# Fitting a nanobody to a mostly polar surface

How do you grip a protein surface made largely of polar and charged side chains? Water already suits those groups, so a binder has to repay every one it buries, while making the most of the few hydrophobic patches. That was the problem posed by this largely β-strand site on a secondary thiamine-phosphate synthase enzyme from Bacillales.

The target sequence: MMRRILLETQGEVSPVCSKSHITYKFHISEPGGKLCIHFAYGPKNLEDRELSKTLVYESIEKYIEPSRRELVQAKWESYLPLKNLITVSVDDPDSHRGAGHRHDPEQLLHLSMKDASPGLISGPIHSGMWEVTLSLHAVVTDQCKFSLNIWQEEE

The starting nanobody, 121 residues long: QVQLQESGGGLVQPGGSLRLSCAASGRISRIIVASWFRQAPGKEREFVATANWSSDFAFYADSVQGRFTVSRDNAKNTVYLQMNSLKPEDTAVYYCAILFQDSSGRVRFYWGQGTQVTVSS

Residues are numbered sequentially along each chain, without an antibody numbering scheme. All structures and outcomes here were computed, and none was checked by experiment.

At the start, the binder's CDR1 met the target's E8, CDR2 reached its Q10 and the strand around S147, and CDR3 covered its W151 and N-terminus. Framework residues F37 and F47 rested on the target's E106. A script chose the mutations, each time building on the best design so far, the incumbent.

## 1. R106→Y

Following R106→Y, the complex was predicted to show essentially unchanged binding. This CDR3 arginine had formed a salt bridge with the target's E154, but sat close to the target's equally positive R3. Tyrosine lay against M1 and R3, giving up both attraction and repulsion, while the binder's R108 now approached R3. Gains and losses may have cancelled. The starting design remained the incumbent.

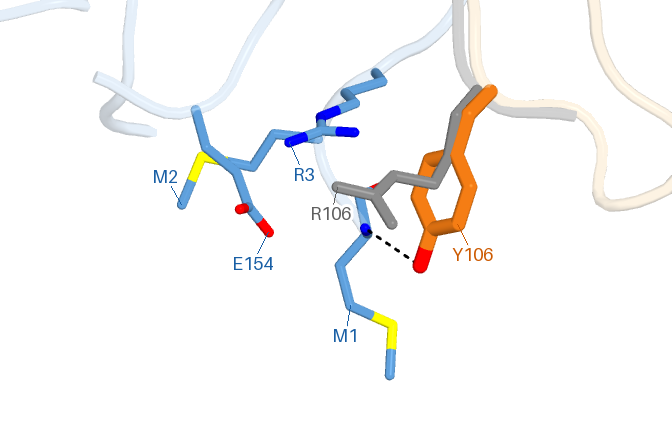
R106→Y, with the old side chain in gray, the new one in orange, and target residues M1, M2, R3 and E154 in blue. Throughout, dashed lines are the polar contacts of just the one model drawn; the discussion ignores those that don't recur across predictions.

## 2. S55→I

The S55→I variant probably bound far less strongly. In CDR2, serine had hydrogen-bonded to the target's Q10. Isoleucine has no hydroxyl and brings branched bulk, so either a lost bond or crowding could be responsible. The mutant could not be placed reliably on the target and was dropped.

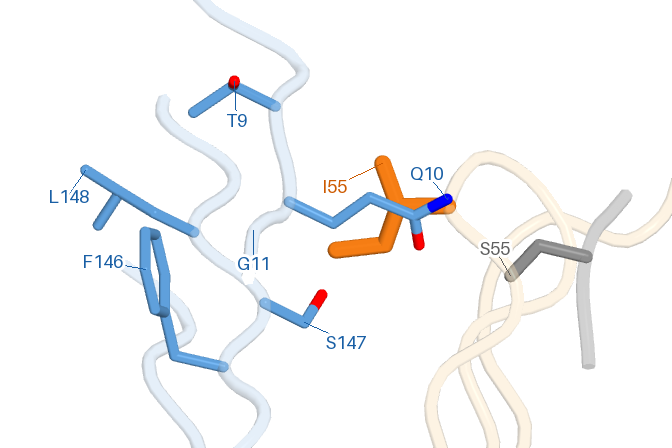
S55→I, overlaid on the incumbent's pose, near target residues Q10 and S147.

## 3. L99→M, G105→L and F109→W

After L99→M, G105→L and F109→W, all in CDR3, the binder was predicted to hold on much more loosely than the incumbent. L99 had rested against the target's N149 and W151, G105 had grazed R3 and R4, and F109 had leaned on H38 and L108. The replacements were hydrophobic but differently shaped. No dependable pose emerged, no single mutation could be blamed, and none was kept.

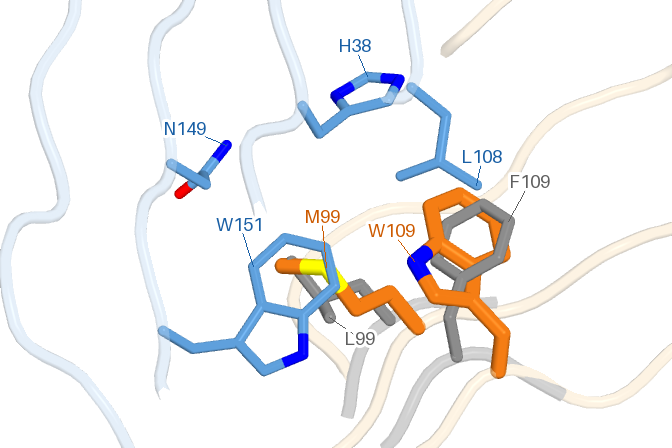
F109→W and L99→M beside target residues H38, L108, N149 and W151.

## 4. I32→A

Under I32→A, computed affinity fell sharply. This CDR1 isoleucine had lain against the target's E8. Even glutamate offers a nonpolar stem, and alanine was perhaps too short to cover it or to support the loop. The binding geometry became uncertain, and isoleucine stayed.

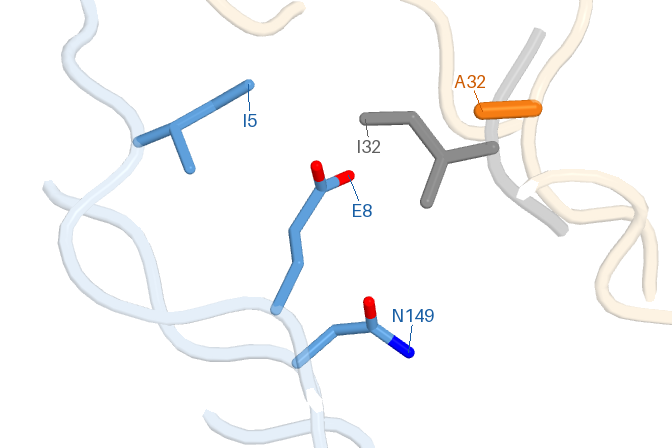
I32→A near target residues I5, E8 and N149.

## 5. I32→Q, V33→H and G105→Y

Following I32→Q, V33→H and G105→Y, the modelled complex showed severely impaired binding. Glutamine replaced the hydrocarbon beside the target's E8, while rings went where V33 had only brushed H38 and N149, and G105 had skimmed R3 and R4. Added polarity or bulk might have been the trouble, but without a credible pose I cannot separate them. The mutant was set aside.

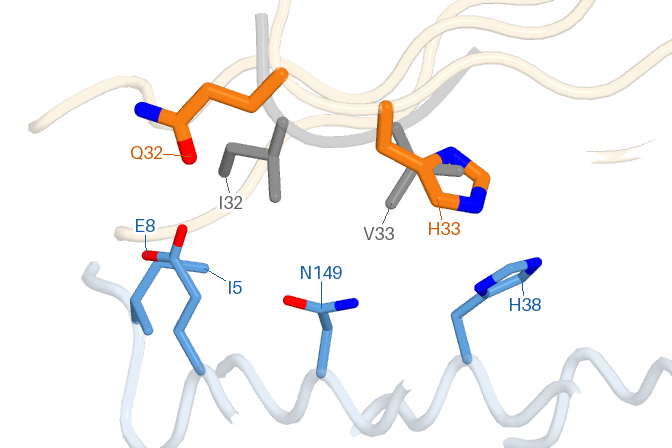
I32→Q and V33→H, overlaid on the incumbent's pose, with target residues I5, E8, H38 and N149.

## 6. F57→I

The F57→I variant was predicted to bind far more strongly. In CDR2, phenylalanine had covered the target's A40, K145, F146 and S147. Isoleucine settled against Q10 and K145, and the binder's F59 took over the K145–S147 stretch while leaving P105. Why should a smaller residue help? Plausibly the two rings had competed for one surface.

The binder's D62 also lost a hydrogen bond to the target's N45, but escaped the nearby negative charge of E47. This mutant became the incumbent.

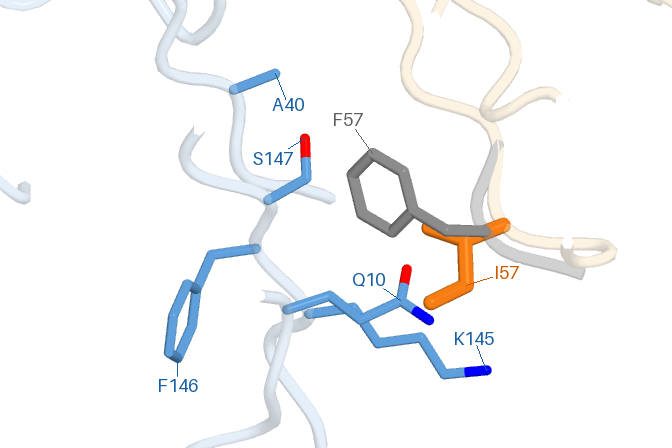
F57→I among target residues Q10, A40, K145, F146 and S147.

## 7. I32→Y, N52→R and I57→L

After I32→Y, N52→R and I57→L, the binder was expected to hold on more tightly than the incumbent. Tyrosine kept the contact with the target's E8 and extended to I5. In CDR2, N52 had hydrogen-bonded to the target's Q10; the longer arginine kept that bond, formed a salt bridge with E8, and bonded to S147 and the T9 backbone. Leucine met Q10 and K145, as isoleucine had.

Elsewhere, the binder's F109 gained a backbone hydrogen bond to the target's E153, and R106 drew away from R3. The credit belonged to the set, and all three mutations were carried forward.

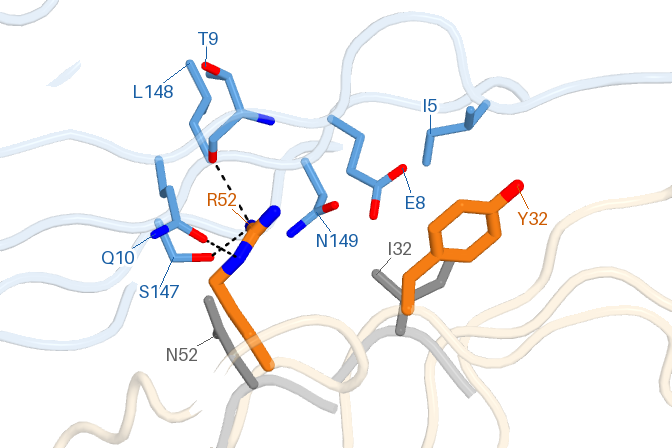
N52→R and I32→Y with target residues I5, E8, T9, Q10 and S147.

## 8. L57→M, L99→E and S104→N

Under L57→M, L99→E and S104→N, predicted affinity dropped steeply. L57 had touched the target's Q10 and K145, and S104, in CDR3, had hardly reached M2. The harshest change chemically was a charge in place of the leucine against N149 and W151, though this mutant alone could not establish the cause. Its placement was unreliable, and the incumbent stood.

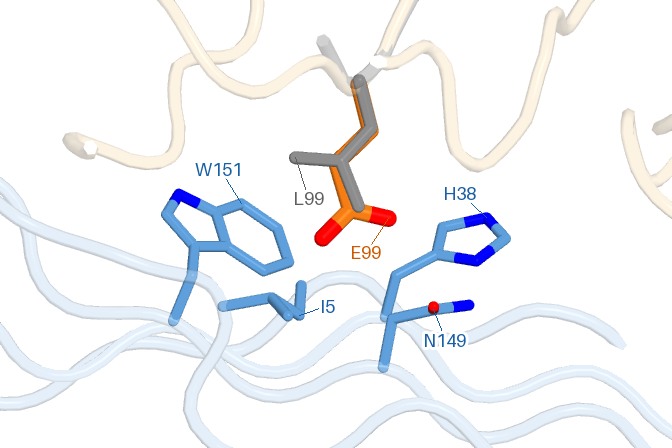
L99→E, overlaid on the incumbent's pose, near target residues I5, H38, N149 and W151.

## 9. L99→Y

Following L99→Y, the complex was computed to show greatly impaired binding, with no well-defined pose. You might expect a ring to suit the target's W151. But tyrosine is longer, flatter and more polar than leucine, and perhaps could not fit between W151 and N149. Leucine was retained.

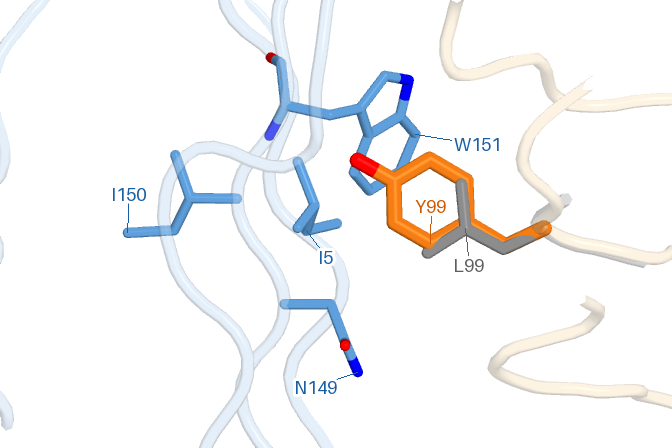
L99→Y, overlaid on the incumbent's pose, beside target residues I5, N149, I150 and W151.

## 10. Y32→V, F59→Y and L99→K

The variant with Y32→V, F59→Y and L99→K probably bound much less strongly. It shrank the residue covering the target's I5 and E8, added a hydroxyl to the ring spanning A40, Y41 and K145–S147, and put a charge beside W151. Any of these could have hurt, and no trustworthy pose was available to tell them apart. None was kept.

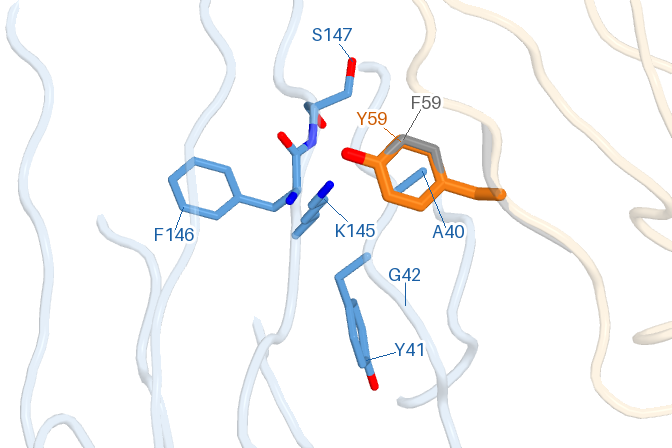
F59→Y, overlaid on the incumbent's pose, with target residues A40, Y41 and K145–S147.

## 11. R52→A, G105→D and R106→Y

After R52→A, G105→D and R106→Y, the modelled binder held on about as tightly as the incumbent. Alanine lost the arginine's whole polar network and only grazed the target's Q10. Meanwhile, two marginal CDR3 positions engaged: D105 formed a salt bridge with the target's R4, both new residues lay against R3, and their backbones bonded to those of R4 and R3, respectively. These gains may have offset the loss, so R52 was not indispensable in this combination. The incumbent stayed.

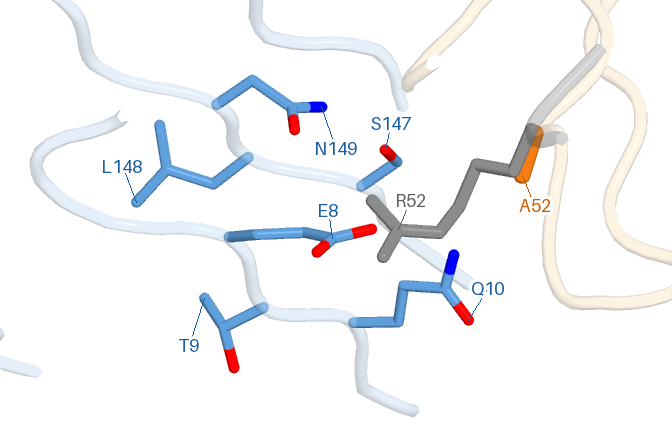
R52→A near target residues E8, T9, Q10 and S147.

## 12. V33→Q, S35→N and R52→E

Under V33→Q, S35→N and R52→E, expected affinity went down heavily. Both CDR1 residues had been in faint contact with the target's H38, and both grew. Glutamate at 52 would face the target's E8, turning attraction into repulsion. That was a plausible cause, but it was not isolated and the pose was unresolved. The mutant was discarded.

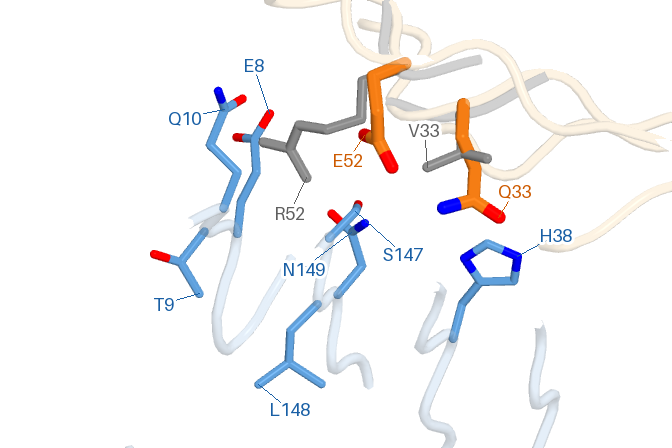
R52→E and V33→Q, overlaid on the incumbent's pose, with target residues E8, Q10, H38 and N149.

## 13. S104→N

Following S104→N, the complex showed about the same predicted binding. Serine had scarcely touched the target's M2, and asparagine made no persistent contact, so there seemed little to gain or lose. The incumbent was unchanged.

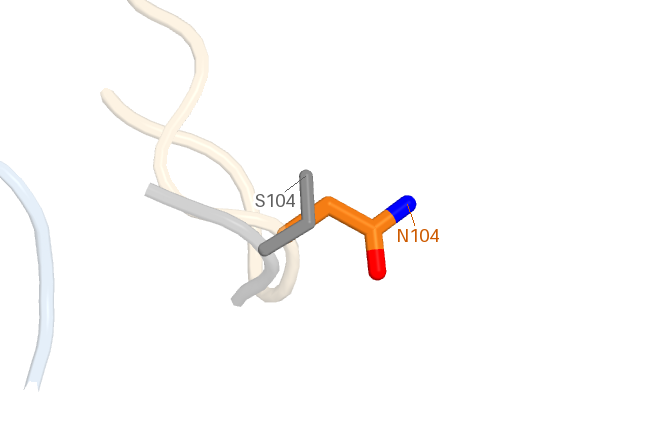
S104→N, with no target residue close enough to be drawn.

## 14. L57→M

The L57→M variant probably bound about as strongly as the incumbent. Methionine, another nonaromatic hydrophobic residue, preserved the contacts with the target's Q10 and K145. Leucine stayed. Now recall mutant 8: L57→M and S104→N were each tolerated alone, leaving L99→E as its likeliest culprit.

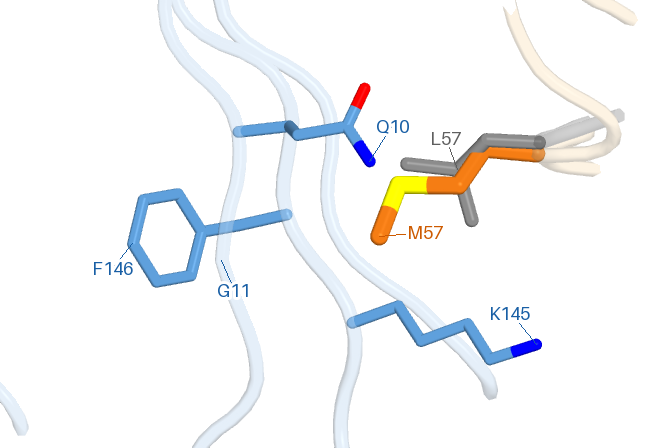
L57→M beside target residues Q10, G11, K145 and F146.

## 15. L99→Q

After L99→Q, the binder was predicted to hold on far more loosely, and could not be positioned with any certainty. Glutamine is close to leucine in size, but brings an unbranched stem and a polar amide to the target's N149 and W151. Taken with tyrosine, this suggested a need for both leucine's shape and its hydrophobicity. The mutation was not kept.

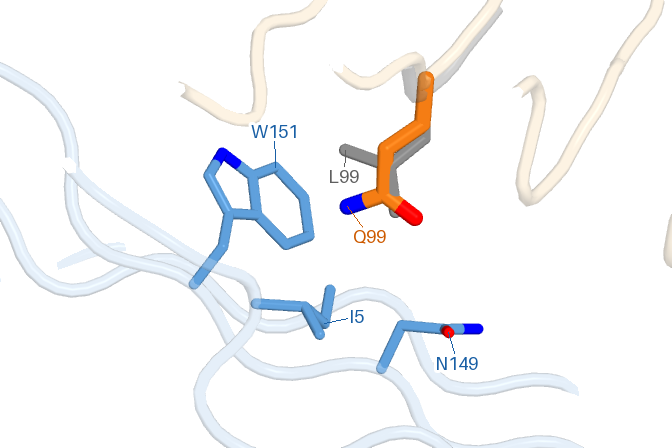
L99→Q, overlaid on the incumbent's pose, near target residues I5, N149 and W151.

## What this target wants

The best design was mutant 7, which differed from the start by I32→Y, N52→R and F57→L. It had a confidently modelled interface and far better predicted binding than the starting nanobody.

Its sequence: QVQLQESGGGLVQPGGSLRLSCAASGRISRIYVASWFRQAPGKEREFVATARWSSDLAFYADSVQGRFTVSRDNAKNTVYLQMNSLKPEDTAVYYCAILFQDSSGRVRFYWGQGTQVTVSS

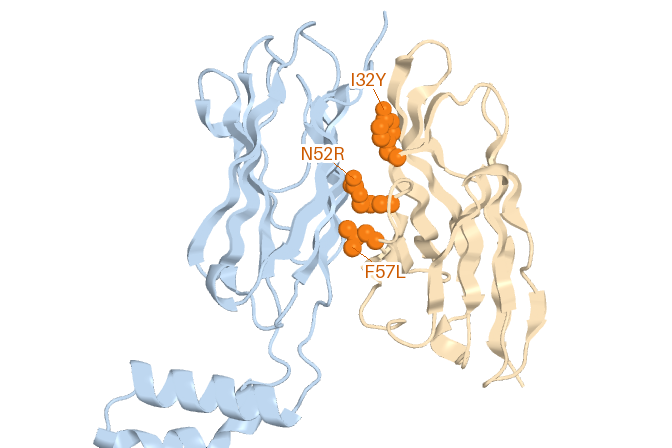
The final complex, with the target in pale blue, the binder in pale orange, and side chains that differ from the start as orange spheres.

In CDR2, the predictions favored isoleucine, leucine or methionine at 57, leaving F59 to cover the target's K145–S147 strand, and the small, polar S55 beside Q10. Arginine at 52 suited the target's E8 and its polar neighbors, though it could be traded away alongside new CDR3 contacts. In CDR1, the models favored a substantial side chain, isoleucine or tyrosine, at 32, with R30 also pairing with E8.

In CDR3, they favored leucine at 99: every mutant that replaced it fared much worse. V107 and F109 joined it around the target's W151, while F37 and F47 remained on E106. Binder positions 104 and 106 were more forgiving.

The predictions argued against restoring phenylalanine at 57, shrinking 32 to alanine, putting isoleucine at 55, introducing polarity or charge at 99 and, less certainly, placing an acid at 52 opposite the target's E8.